# Designing an antibody Fv against a Sulfitobacter DUF1320 domain-containing protein

Target sequence: MTYATVDDLKQTIPNRDLALLTDFDGAGDTVDDSRLEAALRDGTAEVNGMISKVVALPLDNPPDMLRVACRDIAIHRLYANAGRVTETQQKLRDAAMSYLRMIRDGKVSIGDSEGGAEVEASEGAMTIEGPERVFTRDSLRRF

Starting heavy and light chains, each numbered sequentially: VH: QVQLQESGPGLVAPSQSLSITCTVSGFSLTKSDVNWVRQPPGKGLEWLGMITNRGKTAYNSALKSRLSISKDNSKSQVFLKMNSLHTDDTARYYCARTENDGMDYWGQGTTLTVSS VL: DIVLTQSPASLSASVGETVTITCRASGNIQGYLAWYQQKQGKSPQLLVYYAFILVDGVPSRFSGSGSGTQYSLKINSLQPDDFGSYYCQHIDSYPFTFGGGTKLEIK

Modelled complex:
């Protein structure tokens, strides 16, 4: 089971790159979903590796930010395998990893039944914003 | 330091062909994509086409039959060719790098005038 | 092909005002929208990519937003250096079309 889906990848990766990232050895114009699925399994393993000491796995109802983190990690792996990581993909991965480290370090609680750590404010307490804002400098500071 | 510089003929008669060279430095054509964009006097930007780091090309749909983009990686040069010139092709022609999800470095552009 | 419709085509504003420029795509471009500033006689300069990411060195009074087919560039507290032309461009799929431009003039 993966935190994100093939459709999440297809709706995030620019259409110009889908075939290239999944079939870079050939001149193919077709998308190979098995390559997308493999990247999602790898992304899920990385998420689980970061959070397994502070949450019971598998999660019954994982928060949507884990879907976003897994999606962005998987995309980064696809671009890295093609030798084409861009600034966009790197920044999105960095934000995902920052969120996962906050969970690991007990600074963000996610949806289990017992005692996630409280969010430690760095400059003032704010609710964690949705996935589309994990990247902004202000939203990252306001957990 | 990333730089792109266009050089072209300046003035060309109608029905002839255009050849513009984009010379790049500070990055490798084997790692970045290069775009061609033009701007007629007093008008907006028009994307003409591009060549990827691996040499694949894409073109403006309306101009595709008249355009050809190629490159020489060892000379750090990208070439734009356009056939069957019209006076409407009078514009400033730019090359620009894409390494992110935007064209982050542009040349100064070169002006082409198509006039009898 | 994706058509980008920029609004307004021209805009007059005073220093210190806040302005918003919009860009509407004829189909979903998945956030792959860039904004450029072009000062008269100069090459365009990238301000924003992926709809909301500011290029390093761009002042924080600029902000991009949007998703799907609707995108905006907002300039808070206009400075004299901000006057010029602004273009949106998508890069989701070929061709990488531009919007028609917005000329921002001093009132």
């Amino acid at each position: 089971m993966t935190y994100a889906t093939v459709d999440d990848l297809k709706q995030t990766i620019p259409n110009r790159d889908l075939a290239l990232l999944t079939d870079f050895d050939g001149a193919g114009d077709t998308v190979d979903d098995s390559r997308l699925e493999a990247a999602l399994r790898d992304g899920t393993a990385e998420v689980n590796g970061m959070i397994s000491k502070v949450v019971a796995l598998p999660l019954d109802n994982p928060p949507d930010m884990l879907r976003v983190a897994c999606r962005d990690i998987a995309i980064h792996r696809l671009y890295a395998n093609a030798g084409r990581v861009t600034e966009t993909q790197q920044k999105l991965r960095d934000a995902a990893m920052s969120y996962l480290r906050m969970i690991r370090d007990g600074k963000v609680s996610i949806g289990d039944s017992e005692g996630g750590a409280e969010v430690e404010a760095s400059e003032g307490a704010m609710t964690i914003e949705g996935p589309e804002r994990v990247f902004t400098r202000d939203s990252l500071r306001r957990f | 330091q990333v730089q792109l510089q266009e050089s072209g003929p300046g003035l060309v008669a109608p029905s002839q062909s255009l050849s513009i060279t984009c010379t790049v430095s500070g990055f490798s054509l084997t790692k970045s994509d290069v775009n061609w964009v033009r701007q007629p006097p007093g008008k907006g930007l028009e994307w003409l086409g591009m060549i990827t780091n691996r040499g694949k090309t894409a073109y403006n749909s309306a101009l595709k039959s008249r355009l050809s983009i190629s490159k020489d990686n060892s000379k750090s040069q990208v070439f734009l060719k356009m056939n069957s010139l019209h006076t409407d092709d009078t514009a400033r022609y730019y090359c620009a790098r894409t390494e992110n999800d935007g064209m982050d470095y542009w040349g100064q552009g070169t002006t082409l005038t198509v006039s009898s | 092909d994706i058509v980008l419709t920029q609004s307004p085509a021209s805009l007059s504003a005073s220093v210190g005002e806040t302005v918003t420029i919009t860009c509407r795509a004829s189909g979903n471009i998945q956030g792959y929208l860039a904004w450029y500033q072009q000062k008269q006689g100069k090459s365009p300069q990238l301000l924003v990519y992926y709809a909301f990411i500011l290029v390093d060195g761009v002042p924080s009074r600029f902000s991009g937003s949007g998703s799907g087919t609707q995108y905006s560039l907002k300039i808070n507290s206009l400075q004299p250096d901000d006057f010029g032309s602004y273009y949106c461009q998508h890069i989701d799929s070929y061709p990488f079309t531009f919007g028609g431009g917005t000329k921002l003039e001093i009132k």

All structures and binding effects described here are computed, and none has been measured.

## Heavy N53D, heavy N100D and light G31R

This design scores above the starting antibody and becomes the incumbent. Heavy Asn53 hydrogen bonds to target Arg84, and aspartate turns that link into a salt bridge, a plausible source of the gain. Heavy Asp100 keeps the asparagine's contacts with target Glu87, while light residue 31 makes no lasting contact in either form. The binder also repositions, so no single replacement can take the credit.

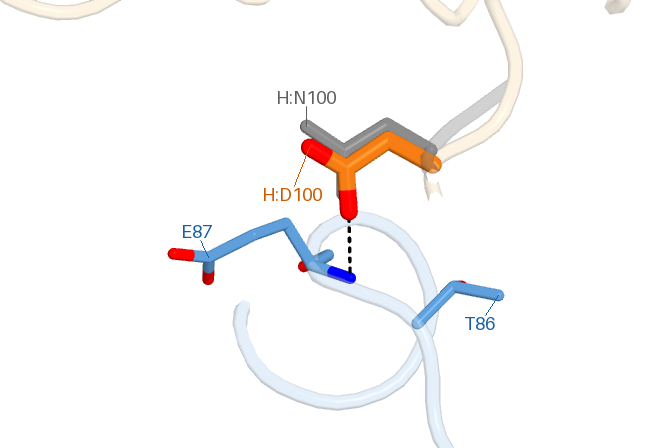
Heavy N100D beside target Thr86 and Glu87, with the old side chain gray, the new one orange and target residues blue. These views use one predicted model apiece and draw its polar contacts as dashes; the text follows the consensus of the predictions, so the two can differ.

## Heavy K56I, light Y32R and light F96W

Computed binding falls sharply, and no reliable complex emerges. In the incumbent, light Tyr32 hydrogen bonds to the backbone of target Thr12 and rests against Pro14, while light Phe96 lies against target Arg16. Flexible arginine may be a poor substitute for the first ring, and tryptophan too bulky for the second. Heavy Lys56 has no stable contact to lose.

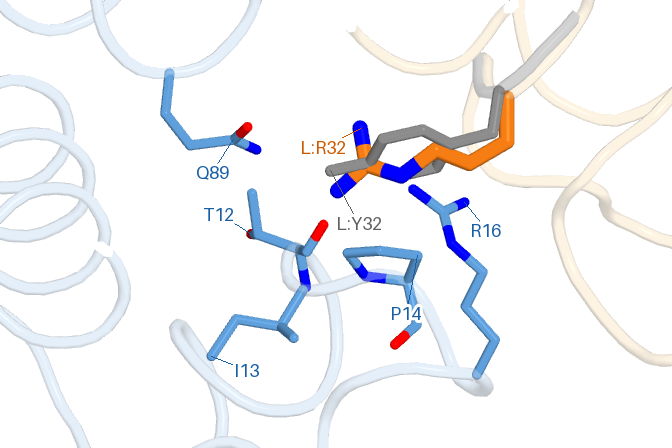
Light Y32R overlaid on the incumbent's pose, near target Thr12, Pro14 and Arg16.

## Heavy D33S, light Y32F and light F52S

The design scores far below the incumbent, with no dependable binding geometry. Phenylalanine keeps the ring of light Tyr32 but lacks the hydroxyl that can bond to the target backbone. Serine removes the charge of heavy Asp33, which here only grazes target Arg84. Either loss could matter; light Phe52 makes no regular contact.

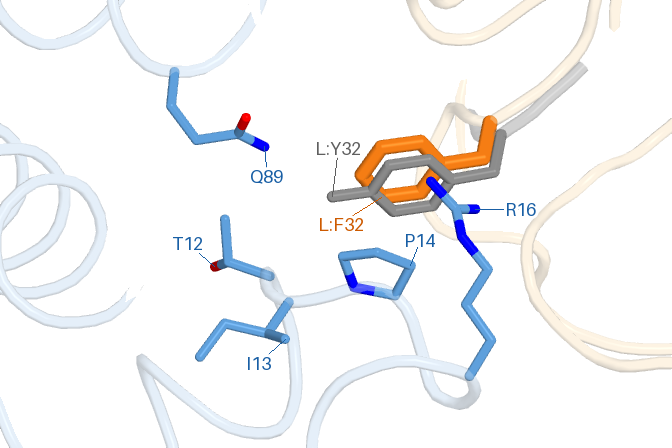
Light Y32F near target Thr12, Pro14 and Gln89.

## Heavy D100F, light Q30S and light D92Y

These replacements are expected to hurt. Heavy Phe100 still touches target Glu87 but loses the bond to its backbone. Light Ser30 bonds to the backbone of target Gln11, whereas glutamine reaches that of Ile13. Light Tyr92 leans on target Pro14 and Asn15 and keeps the backbone pairing, but gives up aspartate's other bonds to Asn15. Light Tyr32 also loses its bond to target Thr12. The new contacts apparently do not repay these polar losses.

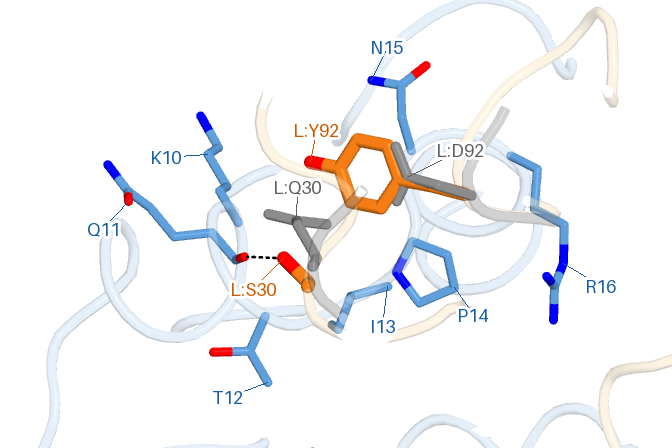
Light D92Y and Q30S along target Lys10 to Arg16.

## Light Q30K, F52Y and D92Q

Computed binding goes up, and this design becomes the incumbent. Light Lys30 keeps glutamine's contacts with target Gln11 and Ile13 and adds hydrogen bonds to Asn15 and the Lys10 backbone. Its long, amine-tipped side chain suits exposed carbonyl oxygens, which may explain the gain. Light Gln92 drops a bond to target Asn15 but preserves the backbone pairing with Asn15 and Arg16. Light Tyr52 merely brushes the target.

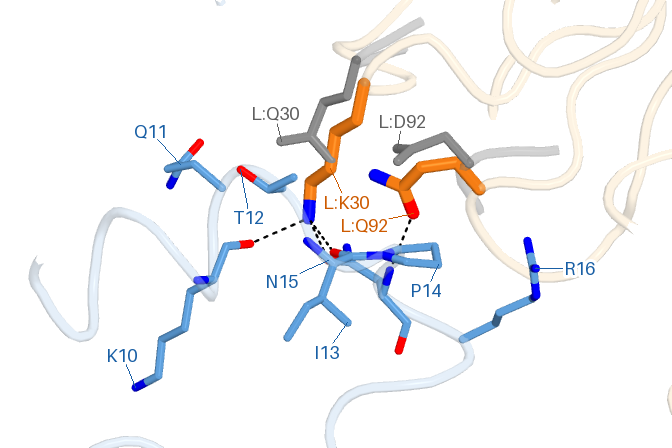
Light Q30K and D92Q along target Lys10 to Arg16.

## Heavy D100N, heavy D101S and light I91P

The result scores far below the incumbent and yields no trustworthy pose. Heavy Asp101, in CDR-H3, forms a salt bridge with target Arg16 and a hydrogen bond with Thr88; serine cannot supply the charge. Proline may also distort light residue 91, whose backbone bonds to the same arginine. Heavy Asn100, already present in the starting complex, is a less likely cause.

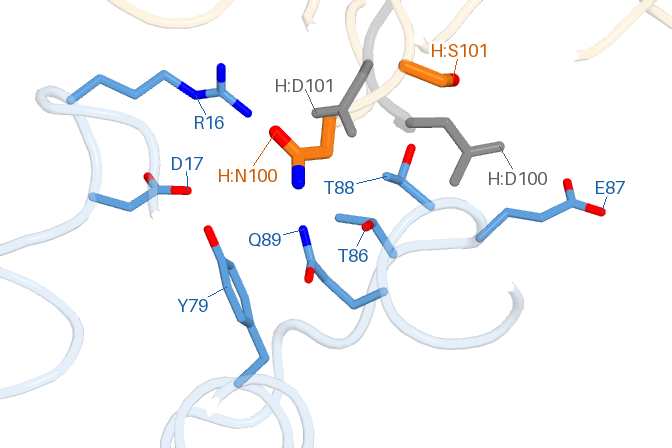
Heavy D100N and D101S overlaid on the incumbent's pose, near target Arg16, Glu87 and Thr88.

## Heavy K56R, light Y50D and light S93G

A large drop in computed binding follows. Light Tyr50 covers Thr88 and Leu92 on a target helix, and the short, charged aspartate no longer engages them. As the binder moves, heavy Asp100 and Asp101 lose their bonds to target Glu87 and Thr88. Heavy Arg56 gains a bond to the backbone of target Gly26, and light residue 93 remains marginal. Weakened contact with the helix is the likeliest explanation.

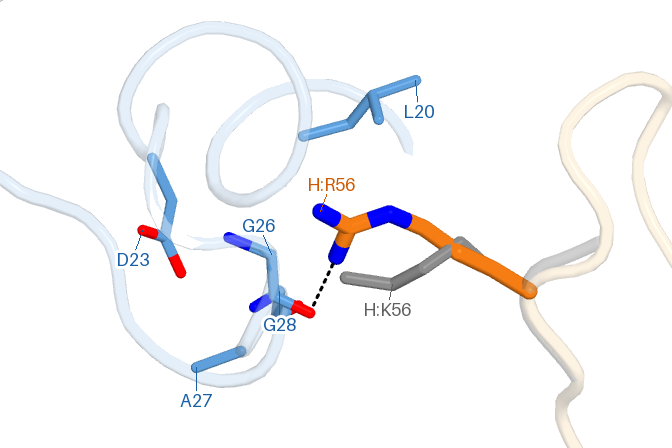
Heavy K56R near target Asp23, Gly26 and Ala27, with the earlier binder overlaid on the new pose.

## Light R31K, Y32R and Y49N

Together these are expected to hurt badly, and the complex cannot be placed with confidence. Light Tyr32 now bonds to target Gln89 as well as Thr12, and framework residue light Tyr49 bonds to target Glu87. Removing both rings probably strips support from the target's loop and helix at once. Light Arg31 has no persistent contact to lose.

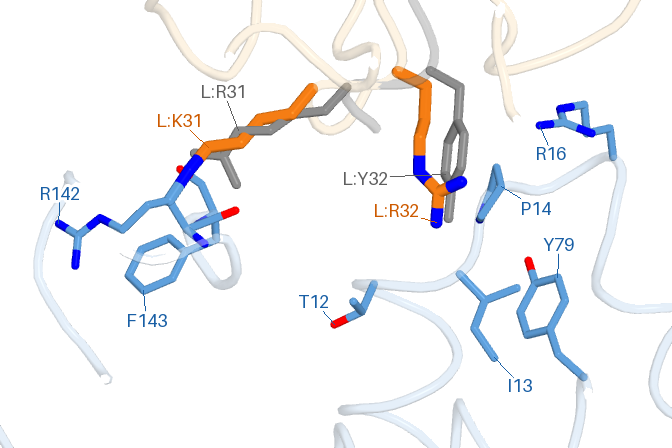
Light Y32R and R31K near target Thr12, Pro14 and Arg16.

## Heavy T52L, heavy A58Y and light I91V

This design scores above the incumbent and takes its place. Neither heavy position holds a contact with the target, before or after. Light Val91 keeps the backbone bond to target Arg16 but loses isoleucine's packing against it. The binder settles a little differently, and the contacts do not explain the gain.

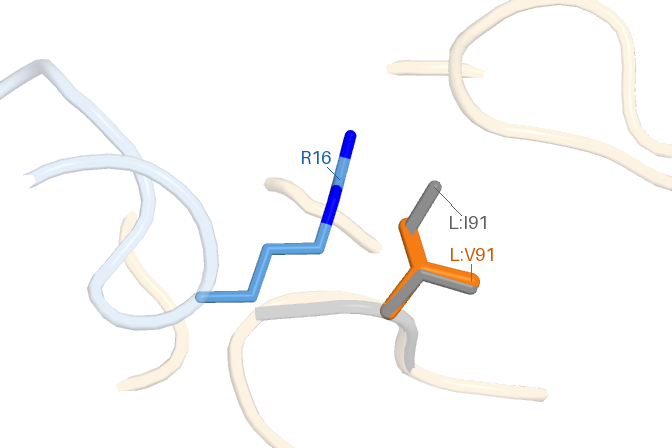
Light I91V beside target Arg16, with the earlier binder overlaid on the new pose.

## Heavy D100N, light V91Y and light Q92N

Computed binding is essentially unchanged, so the incumbent stays. Heavy Asn100 still bonds to the backbone of target Glu87 and also touches Thr86. Light Tyr91 and Asn92 preserve the bonds to target Asn15 and Arg16, consistent with main-chain contacts tolerating different side chains. Heavy Asp101 loses its salt bridge to target Arg16 without an evident net cost.

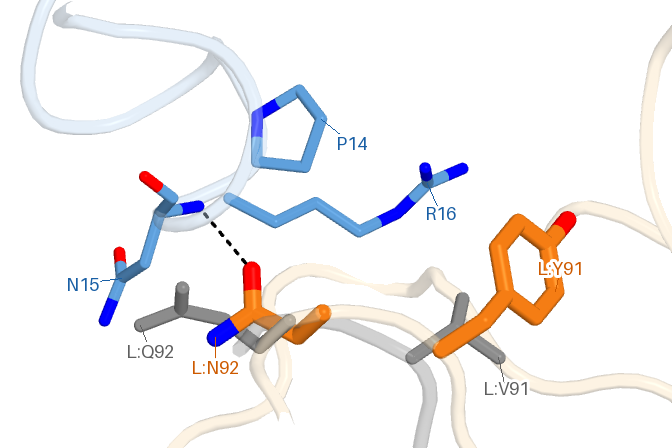
Light Q92N and V91Y beside target Pro14, Asn15 and Arg16.

## Light N28K, Y32F and Y50R

Here computed binding goes down. Light Phe32 lies against target Thr12, Ile13 and Pro14 but cannot make tyrosine's hydrogen bonds. Light Arg50 only skims the helix that tyrosine covers, and light Lys28 loses a faint contact with target Gln11. Heavy Asp100 moves from target Glu87 to Thr86 and Thr88, while heavy Asp101 releases Thr88. The missing tyrosines are the probable cause, although their effects cannot be separated.

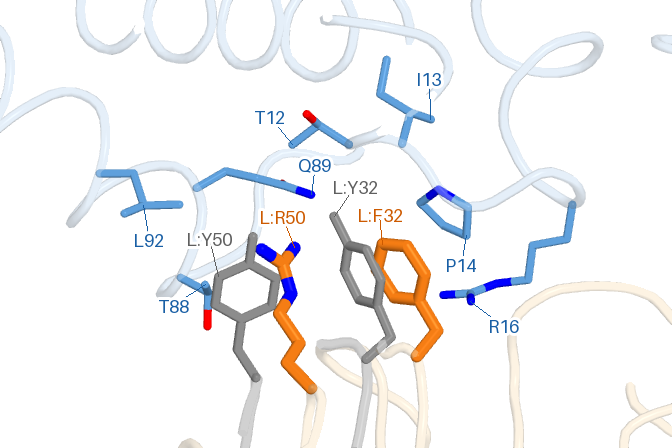
Light Y32F and Y50R near target Thr12, Pro14, Thr88 and Leu92.

## Heavy D33W, light K30M and light V91E

The combination scores below the incumbent. Heavy Trp33 trades aspartate's salt bridge to target Arg84 for packing against Arg16 and Arg84. Light Met30 still touches target Gln11 but, lacking an amine, loses lysine's hydrogen bonds. Light Glu91 gains a salt bridge to target Arg16, apparently too little to offset these losses and that of light Tyr32's bond to target Thr12.

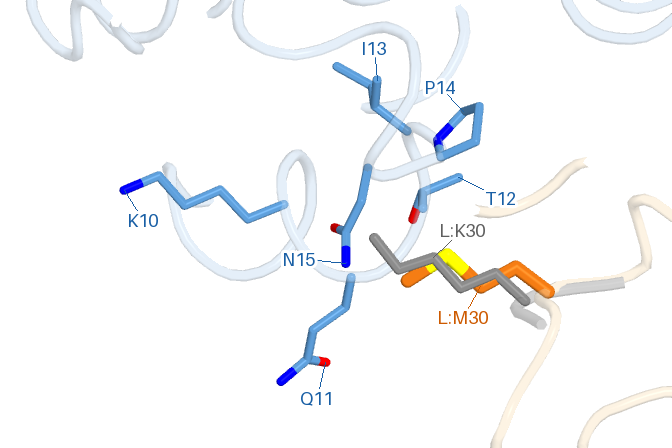
Light K30M beside target Lys10, Gln11, Ile13 and Asn15.

## Heavy S32A, heavy D104G and light Y49G

These replacements are expected to hurt. Light Tyr49 rests on target Glu87 and Thr88, and glycine leaves nothing to fill that space. Heavy Asp100 also lets go of target Glu87, and light Tyr50 of Leu92, suggesting that the ring steadies this whole patch. The replaced heavy residues make no lasting target contact, though they could affect loop shape.

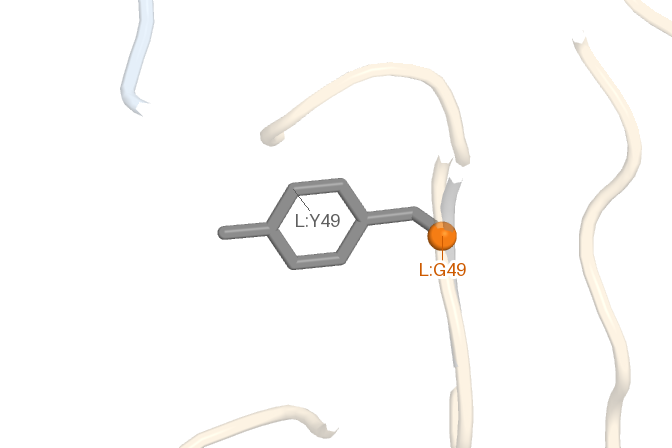
Light Y49G, with the earlier binder overlaid on the new pose and no target residue close enough to be drawn.

## Heavy L52V, light Y49R and light F96W

Computed binding goes down steeply. Light Arg49 gains a salt bridge to target Glu87 and a hydrogen bond to Thr88, but brings its positive charge close to target Lys91. Light Trp96 lies against target Arg16, as phenylalanine does, and heavy residue 52 stays out of contact. Repulsion or added bulk may contribute, but the contacts do not account for so large a fall.

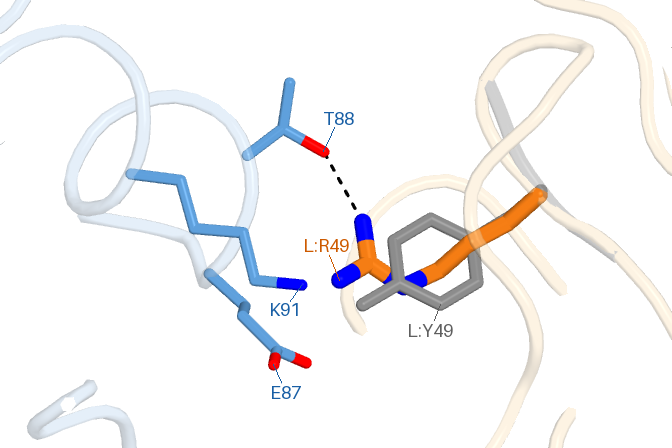
Light Y49R near target Glu87, Thr88 and Lys91, with the earlier binder overlaid on the new pose.

## Heavy D100N, heavy D104E and light K30R

This design scores below the incumbent. Heavy Asn100 and light Arg30 reproduce their predecessors' contacts, and heavy residue 104 still makes none. However, the binder moves, separating light Tyr49 from target Thr88 and light Tyr50 from target Leu92. Even conservative replacements, it seems, can loosen packing elsewhere.

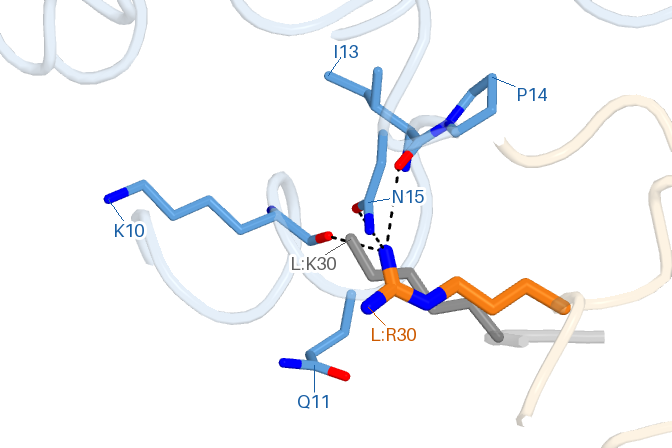
Light K30R beside target Lys10, Gln11, Ile13 and Asn15.

## Heavy D100E, heavy D101Y and light D56N

The trio is expected to hurt. Heavy Tyr101 contacts target Pro14 and Arg16 and bonds to Tyr79 and Gln89, but forfeits aspartate's salt bridge and its bond to Thr88. Heavy Glu100 picks up target Thr88 while placing its charge near that of Glu87. Light residue 56 stays uninvolved. Light Tyr49 and Tyr50 both lose helix contacts, perhaps displaced by the larger CDR-H3 side chains.

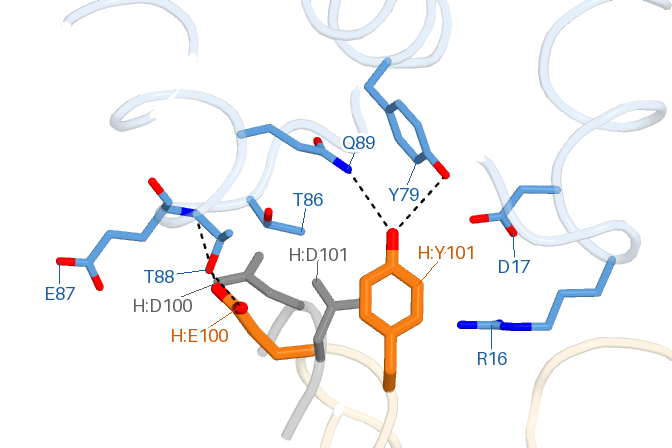
Heavy D101Y and D100E among target Arg16, Tyr79, Glu87, Thr88 and Gln89.

## Heavy T30S, heavy L52W and light Y52F

The design scores about level with the incumbent, which is retained. Heavy Trp52 reaches target Leu20 as heavy Arg54 leaves it, possibly an even exchange. Light Phe52 loses only a glancing contact with target Leu92, and heavy residue 30 engages the target in neither form.

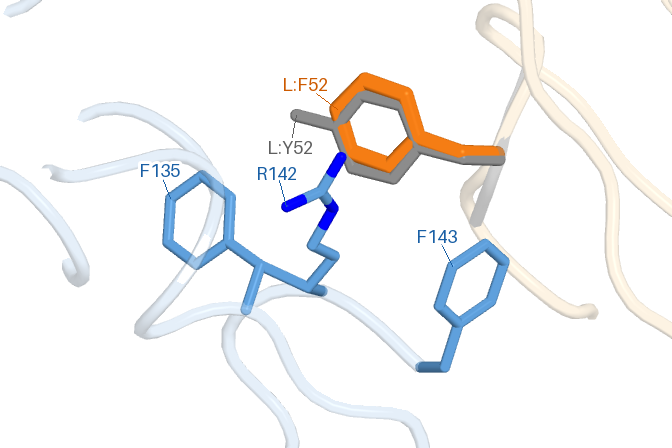
Light Y52F near target Phe135, Arg142 and Phe143, with the earlier binder overlaid on the new pose.

## What this target wants from a binder

The best design carries heavy T52L, N53D, A58Y and N100D with light Q30K, G31R, F52Y, I91V and D92Q. It scores far above the start, with a confidently predicted interface.

Final sequences: VH: QVQLQESGPGLVAPSQSLSITCTVSGFSLTKSDVNWVRQPPGKGLEWLGMILDRGKTYYNSALKSRLSISKDNSKSQVFLKMNSLHTDDTARYYCARTEDDGMDYWGQGTTLTVSS VL: DIVLTQSPASLSASVGETVTITCRASGNIKRYLAWYQQKQGKSPQLLVYYAYILVDGVPSRFSGSGSGTQYSLKINSLQPDDFGSYYCQHVQSYPFTFGGGTKLEIK

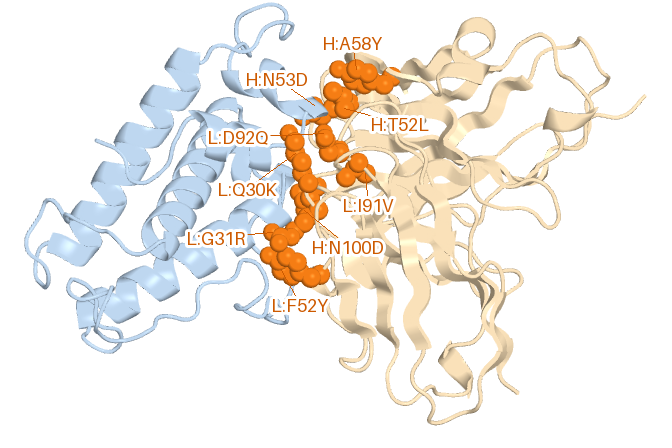
The final complex, with the target pale blue, the binder pale orange and side chains that differ from the start as orange spheres.

Because every design combines replacements, preferences at single positions remain inferences. The predictions favor short acidic side chains facing the target's arginines: heavy Asp33 and Asp53 at Arg84, and heavy Asp101 at Arg16. Heavy position 100 suits a small polar residue, aspartate or in some settings asparagine, that bonds to the backbone of target Glu87.

Along target Lys10 to Arg16, the predictions favor hydrogen bonding: lysine at light 30, tyrosine with its hydroxyl at light 32, and undisturbed main-chain contacts at light 91 and 92. Light Tyr94 and Phe96 supply aromatic packing against target Arg16, while light Tyr49 and Tyr50 cover the helix at target Glu87, Thr88 and Leu92.

They argue against replacing light Tyr32, Tyr49 or Tyr50, removing the charge at heavy 33 or 101, and placing proline at light 91 or tryptophan at light 96. A new salt bridge is not enough to raise predicted binding when it comes at the expense of the existing fit.